The starting design was a 77-residue minibinder that laid two helices against a dioxygenase from Pseudomonadota.

Target sequence: MLAYTMVGTKDLARALRFYTPLFNAMGLDICWQDDSCVSFGDPDDVNVPQYFVGYPFDGHEATVGNGTMTAFQFADIKEVDTLHHLALESGGSDEGAPGFRPQYGDGFYAAYVRDPDGNKLAFVVYPHRVKL

Starting binder sequence: SAEEELKVIKRIQRRMERRLNRFIFYYKDMAKDTKDKKEKEKAEKKIEMLKEQLKQAKKIFAKMKKKIRAKIRKENQ

Predicted structure:
Amino acid sequence: MLAYTMVGTKDLARALRFYTPLFNAMGLDICWQDDSCVSFGDPDDVNVPQYFVGYPFDGHEATVGNGTMTAFQFADIKEVDTLHHLALESGGSDEGAPGFRPQYGDGFYAAYVRDPDGNKLAFVVYPHRVKL
Amino acid sequence: SAEEELKVIKRIQRRMERRLNRFIFYYKDMAKDTKDKKEKEKAEKKIEMLKEQLKQAKKIFAKMKKKIRAKIRKENQ
């Protein structure tokens, strides 16, 4: 399925102050690191997608893709609450407090943040893939 | 329950701290083993940054746990 995703940053050191504790709290490690980007994933499991954050390849300033979002899945709503709080305290901004979203199906529970560059993240419990 | 919330917060904190400490040890070993002055300085800067991140994360989790422990005491009245 996905091999990796990437988001841009204007300041990689600032981005890593947000992402490193957050992904380590999710049980993910740095897989790739150089002067222009860092990735998080599982270095021992190629089936775990990587999340890249870095400077754009073309050398221009990073922008947020309007309407893009990366959602991370959990089994327990208490993990969503904890990670949302950690993200806010690590330099993120609130884009939706933890709560059930019944319009997306029974048991769907989500919280939303933006990273320091404005990239949108979600933490979700997504227990059912319901057909309409 | 607030007791289950506290268990989850503790588990997440332990997982995060273990991984942050692993990176600190990795860069300490790299800084000790390298002969390249520039690479040594880069590793030492990363160690300092990771130690500050660990310190801040401990403060964040301490505040979370304090609030939850107060909630447990209230529920046990």
């Amino acid at each position: 399925m996905l091999a990796y995703t990437m988001v841009g940053t204007k300041d990689l050191a600032r981005a890593l102050r947000f992402y490193t504790p957050l992904f380590n709290a999710m049980g993910l490690d740095i897989c790739w690191q150089d002067d222009s980007c860092v990735s998080f994933g599982d270095p021992d499991d190629v089936n775990v997608p990587q999340y890249f954050v870095g400077y754009p390849f073309d050398g221009h300033e990073a922008t947020v893709g309007n309407g893009t979002m990366t959602a991370f899945q959990f089994a327990d709503i208490k993990e969503v609450d904890t990670l949302h709080h950690l993200a806010l305290e690590s330099g993120g901004s609130d884009e939706g407090a933890p709560g059930f979203r019944p319009q997306y199906g029974d048991g769907f529970y989500a919280a939303y943040v933006r990273d320091p560059d404005g990239n949108k993240l979600a933490f979700v419990v997504y227990p059912h893939r319901v057909k309409l | 329950s607030a007791e289950e919330e506290l268990k989850v917060i503790k588990r997440i904190q332990r997982r995060m701290e273990r991984r942050l400490n692993r990176f600190i040890f990795y860069y300490k070993d790299m800084a000790k083993d390298t002969k390249d002055k520039k690479e040594k300085e880069k590793a030492e800067k990363k160690i300092e940054m990771l130690k500050e991140q660990l310190k801040q994360a401990k403060k964040i989790f301490a505040k979370m746990k304090k609030k939850i422990r107060a909630k447990i005491r209230k529920e046990n009245q």

All structures and binding outcomes here were computed, and none was measured. The binder's first helix ran from the target's Lys78, Glu79 and Thr82, past Asn24 and Ala25, to the strand bearing Asp29 and Ile30. Its second helix set Ile60, Phe61 and Met64 around the target's Leu86. This design served as the current lead, the best so far, on which mutants were built and against which they were compared.

Serine in place of Val8 was predicted to be harmful. The valine, on the first helix, had packed against the target's Lys78 and Glu79. Losing that nonpolar contact may have mattered, but the mutant could not be placed reliably on the target.

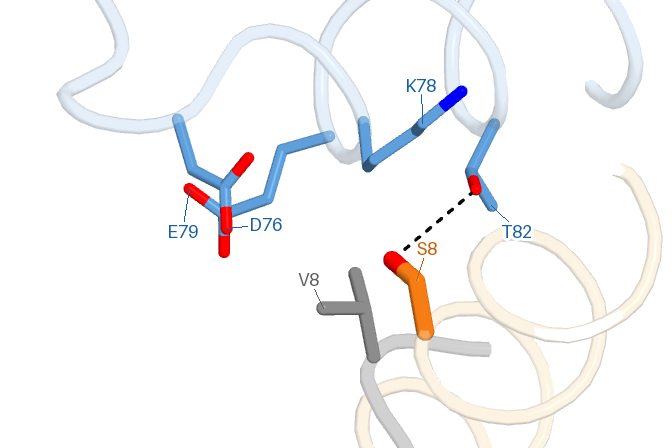
Serine in place of Val8 near the target's Lys78, Glu79 and Thr82, with the old side chain gray, the new one orange and target residues blue. Dashes in these pictures mark polar contacts in a single prediction; some don't hold up in repeat predictions, and the text doesn't count them.

A mutant with tyrosine in place of Val8 and histidine in place of Ile9 scored below the current lead. The original pair had rested on the target's Lys78, Glu79 and Thr82. Two rings may have been too bulky there, although no dependable binding geometry emerged to show it.

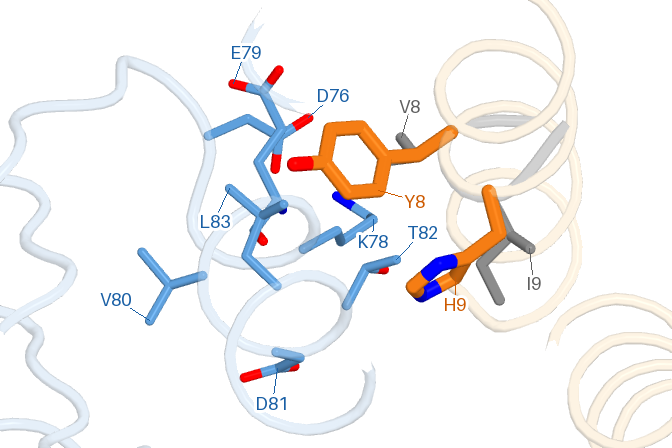
Tyrosine at 8 and histidine at 9, overlaid on the earlier pose near the target's Lys78, Glu79 and Thr82.

Glutamine in place of Glu5 and Arg22, tryptophan in place of Arg15 and alanine in place of Gln53 were together expected to hurt. The arginines had formed salt bridges with the target's Glu79 and Asp29, which neutral replacements cannot make. Glu5 had touched the target's Lys78, and Gln53 had hydrogen-bonded to its Leu16 backbone. The new placement was uncertain, and no single loss could be blamed.

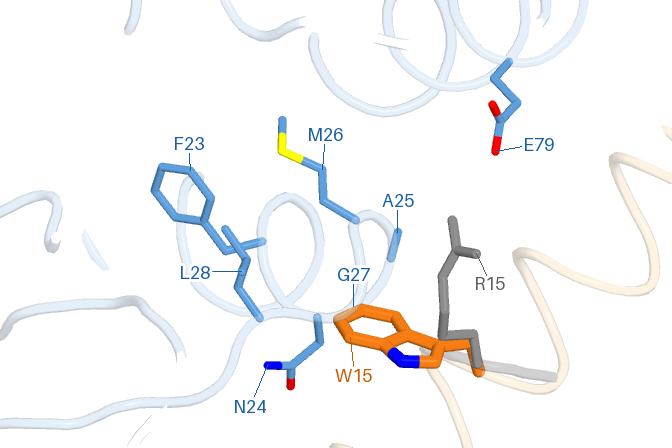
Tryptophan in place of Arg15, overlaid on the earlier pose near the target's Ala25, Gly27 and Glu79.

Lysine in place of Arg19, with arginine in place of Phe23, was predicted to stabilize the complex greatly. Lys19 kept the hydrogen bond to the target's Gly27 backbone but gave up the salt bridge to its Asp29. One turn along the helix, Arg23 took over that bridge and reached the target's Pro43, where phenylalanine had only packed against Asp29 and Ile30. A positive charge plausibly suited this acidic patch better than a ring. The binder also shifted, adding a salt bridge from its Arg11 to the target's Asp76 and bringing its Leu20 onto the target's Asn24. The double mutant became the current lead.

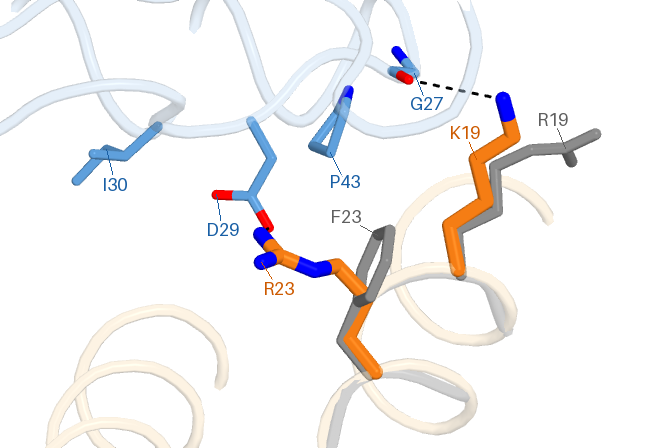
Lysine at 19 and arginine at 23 near the target's Gly27, Asp29 and Pro43, with the old binder overlaid on the new pose.

Leucine in place of Ala57 was predicted to be strongly deleterious. This second-helix alanine had no stable contact with the target, and the mutant had no reliable pose, so contacts did not explain the result. The larger side chain may have crowded the binder's own helices.

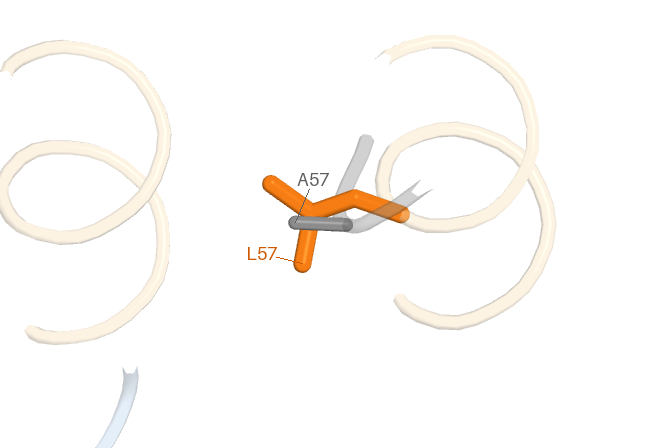
Leucine in place of Ala57, with no target residue near enough to be drawn.

Tyrosine in place of Phe61 and phenylalanine in place of Met64 together scored far below the current lead. Both original residues had lain against the target's Leu86, and Met64 also against its His85. An added hydroxyl and a rigid ring may have fitted this nonpolar patch poorly, though the resulting arrangement was unresolved.

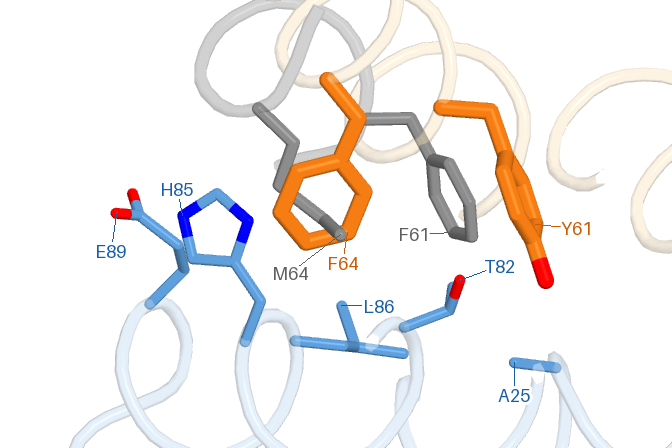
Tyrosine at 61 and phenylalanine at 64 near the target's His85, Leu86 and Glu89.

Alanine in place of Glu4, with glycine in place of Arg23, was expected to hurt badly. Ala4 packed on the target's Lys78, which the glutamate had only grazed, but Gly23 lost the contacts with the target's Asp29 and Pro43. The binder shifted, and its Arg11 and Phe61 left the target's Asp76 and Leu86, respectively. Removing the arginine seemed the likelier cause, especially as glycine also tends to weaken helices.

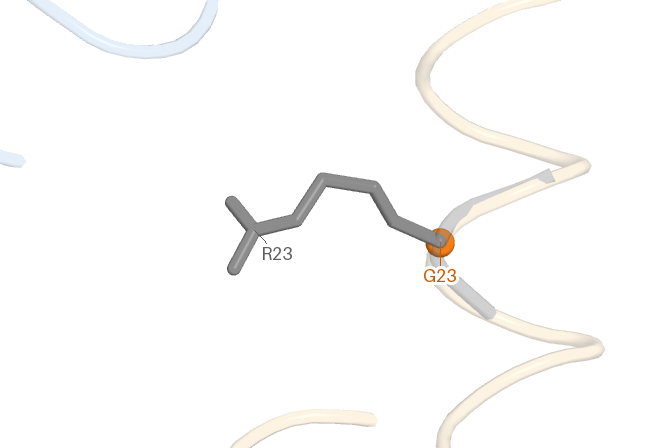
Glycine in place of Arg23, with the old binder overlaid on the new pose and no target residue near enough to be drawn.

Serine in place of Val8, alanine in place of Arg14, glycine in place of Met16 and valine in place of Ile47 were jointly predicted to be harmful. Ser8 made new hydrogen bonds to the target's Lys78 backbone and Thr82, while positions 14 and 47 stayed out of contact. Gly16, however, lost nearly all of the methionine's packing on the target's Asn24 and Ala25, and the binder's Lys19 lost its hydrogen bond. Those losses may have outweighed the new bonds.

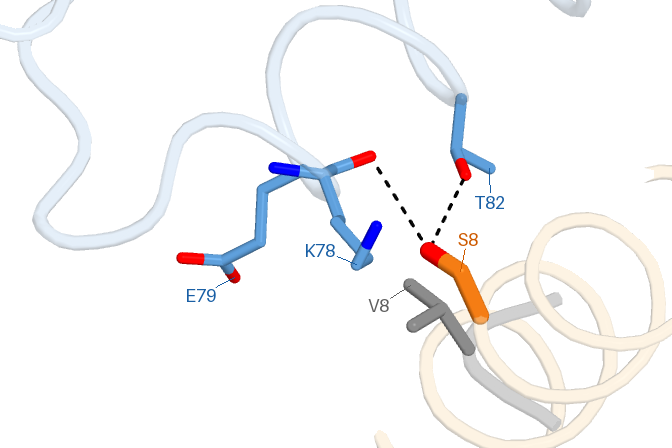
Serine in place of Val8 beside the target's Lys78, Glu79 and Thr82.

On its own, serine in place of Val8 was predicted to be helpful. Where valine had simply leaned on the target's Lys78, the serine hydrogen-bonded to that residue's backbone and to Thr82. The binder's Lys46 also engaged the target's Asp29 and Ile30, while its Lys63 lost a salt bridge to the target's Glu89. The same mutation had scored below the starting design, so its value apparently depended on the shifted pose that came with Lys19 and Arg23. This mutant became the current lead.

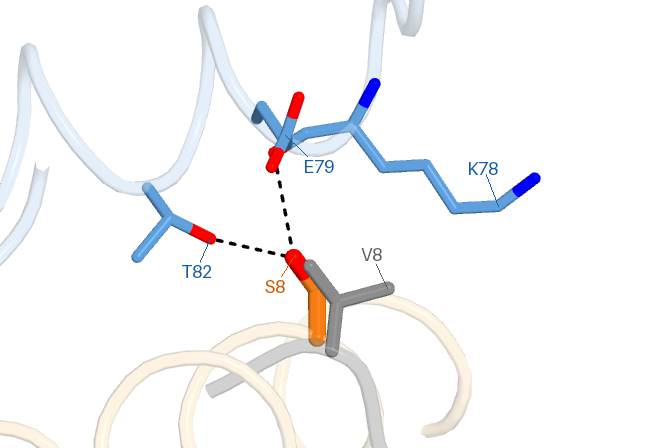
Serine in place of Val8, shown with the target's Lys78, Glu79 and Thr82.

Glycine in place of Met16, isoleucine in place of Met30, glutamine in place of Met49 and threonine in place of Gln56 were predicted to destabilize the complex severely. Gly16 again hardly reached the target's Asn24. Gln49 lost the methionine's packing on the target's Ile30, and the shorter Thr56 lost contact with the target's Arg17 backbone and Pro21. Position 30 of the binder made no lasting contact either way. The damage may have accumulated across both helices.

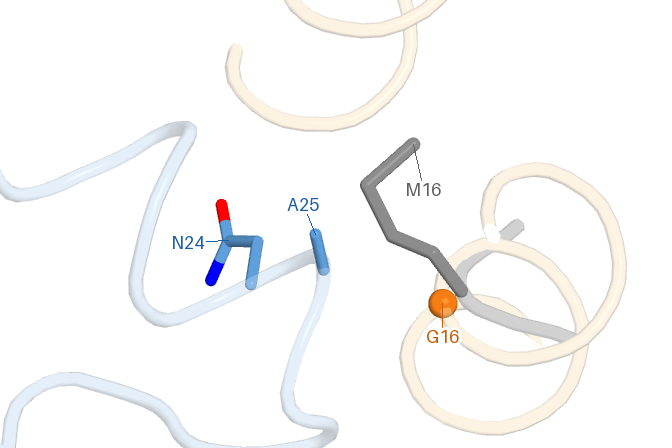
Glycine in place of Met16 opposite the target's Asn24 and Ala25.

The mutant with valine in place of Ile12 and glycine in place of Met16 scored below the current lead. Val12 kept the target's Ala25 and Thr82 but no longer reached its Glu79, and Gly16 once more left its Asn24 and Ala25 largely uncovered. Glycine's recurrence in poorer mutants suggested that the methionine mattered, although that mutation was never tested alone.

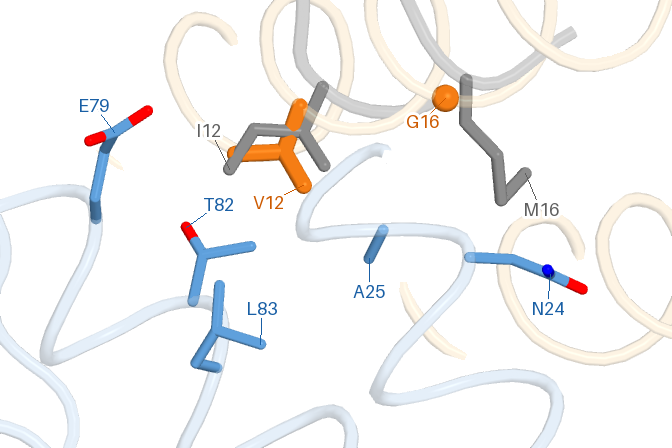
Valine at 12 and glycine at 16 near the target's Asn24, Ala25, Glu79 and Thr82.

Valine in place of Leu20, lysine in place of Arg23, alanine in place of Lys46 and isoleucine in place of Lys63 were predicted to be very harmful as a set. In the current lead, Arg23 bridged to the target's Asp29, Asp42 and Asp44, Lys46 also bridged to Asp29, and Leu20 covered the target's Asn24. Lysine keeps the charge but lacks arginine's broad, branched hydrogen-bonding group, so that network may have weakened. No trustworthy pose was available to confirm it.

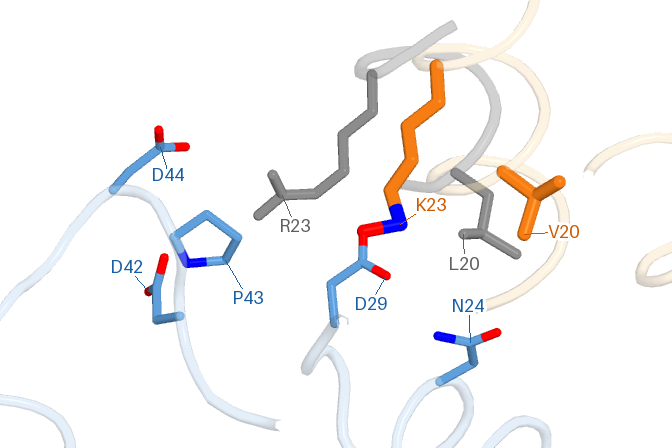
Lysine at 23 and valine at 20 near the target's Asn24, Asp29, Asp42 and Asp44.

Phenylalanine in place of Glu5, valine in place of Ile12, leucine in place of Arg23 and glutamine in place of Lys46 together scored far below the current lead. Glu5 had hydrogen-bonded to the target's His85, and the mutations at 23 and 46 removed two positive charges facing its Asp29. The lost charges were a plausible cause, though the binder's position was left in doubt.

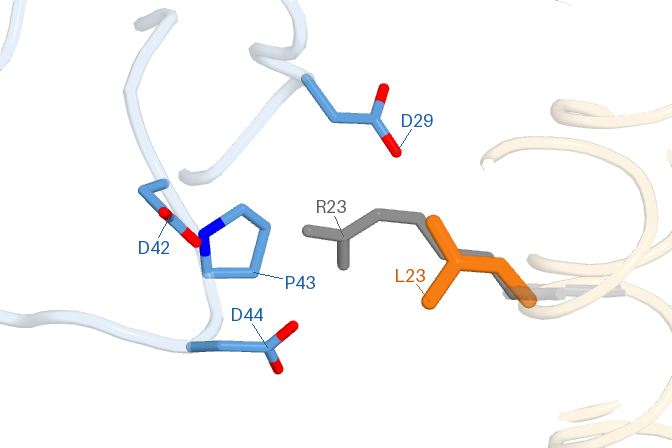
Leucine in place of Arg23, overlaid on the earlier pose near the target's Asp29, Asp42, Pro43 and Asp44.

Glutamine in place of Met49, with leucine in place of Met64, was expected to hurt considerably. Met49 had packed on the target's Ile30, and Met64 on its His85, Leu86 and Glu89. Leucine preserved nonpolar character whereas glutamine did not, but without a reliable model their effects could not be separated.

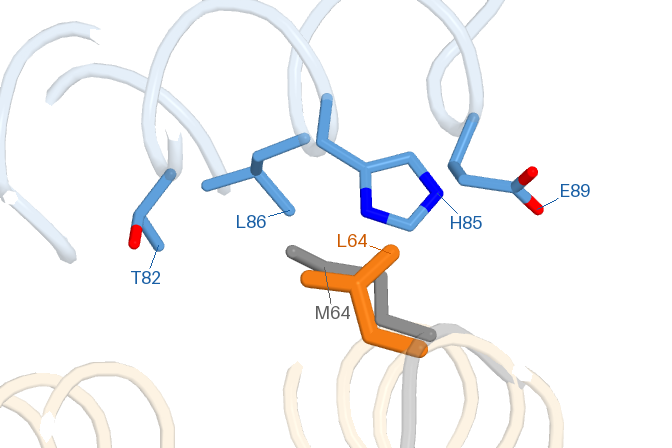
Leucine in place of Met64 near the target's His85, Leu86 and Glu89.

Leucine in place of Glu5 and Met64, valine in place of Ile12 and arginine in place of Lys63 were together predicted to be beneficial. Leu5 traded a hydrogen bond to the target's His85 for packing on Asp81 and His85, also removing a negative charge beside that aspartate. Arg63 formed a salt bridge with the target's Glu89, which the lysine had only brushed. Leu64 kept the methionine's partners, and Val12 retained the target's Ala25 and Thr82. No one mutation could be credited, but leucine at 64 was evidently tolerable here, casting suspicion on Gln49 in the previous mutant. All four were carried into the current lead.

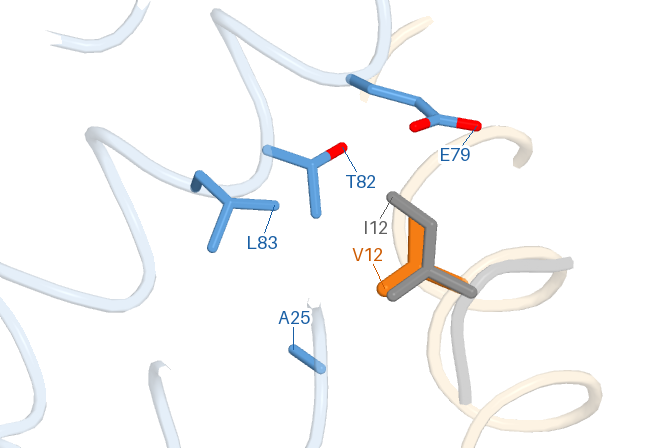
Valine in place of Ile12 near the target's Ala25, Glu79 and Thr82.

Glutamine in place of Met49 and methionine in place of Gln53 were jointly predicted to be strongly deleterious. Gln53 had packed on the target's Thr20 and hydrogen-bonded to its Asn24, a bond methionine is poorly suited to make. Met49 had only skimmed the target's Ile30 and Gln33, so any role it had may have been partly within the binder. The mutant's placement remained unclear.

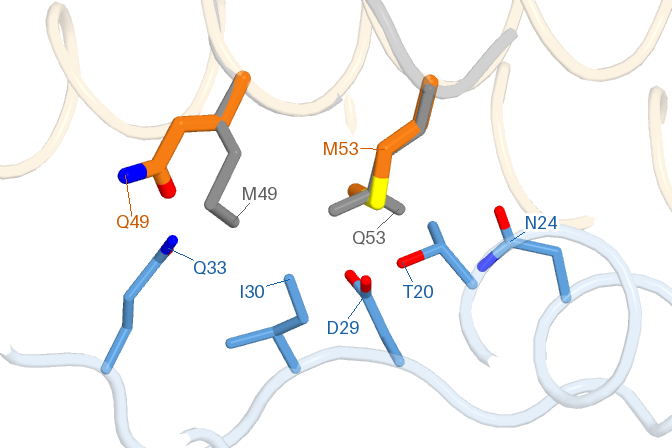
Methionine at 53 and glutamine at 49, overlaid on the earlier pose near the target's Thr20, Asn24, Ile30 and Gln33.

Valine in place of Arg23 was predicted to destabilize the complex sharply. A short, uncharged side chain cannot replace the salt bridge to the target's Asp29 and is unlikely to reach its Pro43. Although no convincing pose emerged, this single mutation isolated the importance of the arginine.

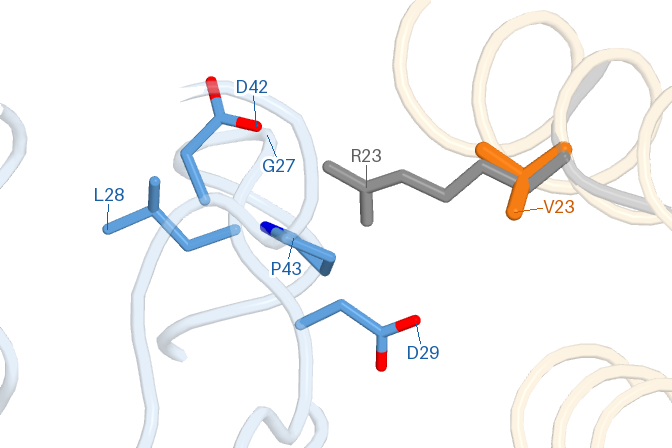
Valine in place of Arg23, overlaid on the earlier pose near the target's Asp29, Asp42 and Pro43.

With histidine in place of Phe61 and tyrosine in place of Leu64, the mutant scored far below the current lead. Both original side chains had covered the target's Leu86. The complex could not be modelled with confidence, but the outcome echoed the earlier pair at these positions, suggesting that added polarity at 61, a ring at 64, or both were unwelcome.

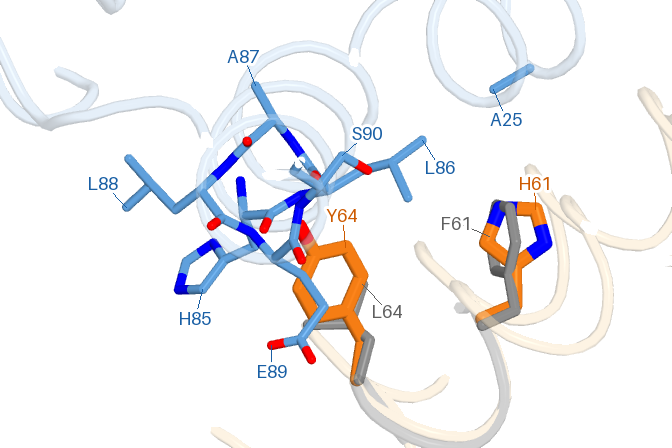
Histidine at 61 and tyrosine at 64, overlaid on the earlier pose near the target's His85, Leu86 and Glu89.

The best design overall carried Leu5, Ser8, Val12, Lys19, Arg23, Arg63 and Leu64. It scored far above the starting design, and its interface was predicted with confidence.

Final binder sequence: SAEELLKSIKRVQRRMERKLNRRIFYYKDMAKDTKDKKEKEKAEKKIEMLKEQLKQAKKIFARLKKKIRAKIRKENQ

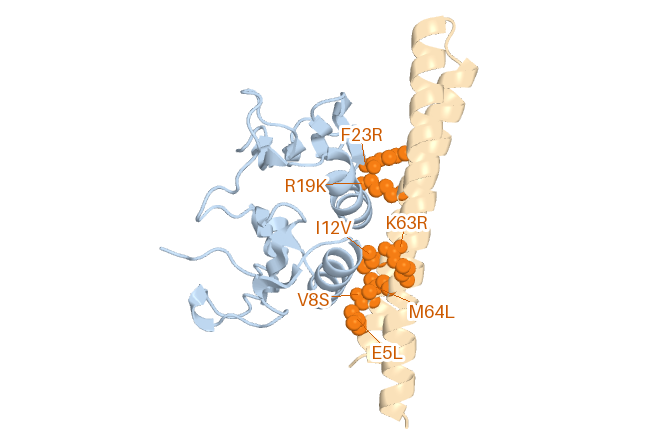
The whole final complex, with the target pale blue, the binder pale orange and the side chains that differ from the start as orange spheres.

The predictions favored positive charges facing the target's acidic residues. The clearest was the binder's Arg23 against Asp29, accompanied by Lys19 at the target's Gly27 backbone. Arg15 paired with the target's Glu79, and Arg63 and Lys67 with its Glu89. Nonpolar side chains filled the space between: Val12 and Met16 over the target's Ala25, Leu5 against its His85, and Phe61 and Leu64 on its Leu86. In this pose, a small hydroxyl at binder position 8 suited the target's Lys78 backbone and Thr82, while Gln53 supplied a hydrogen bond to its Asn24.

The predictions argued most directly against replacing the binder's Arg23 or putting leucine at its contact-free position 57. On evidence from combined mutations only, they also disfavored glycine at 16, glutamine at 49, and polar rings at 61 paired with aromatic residues at 64.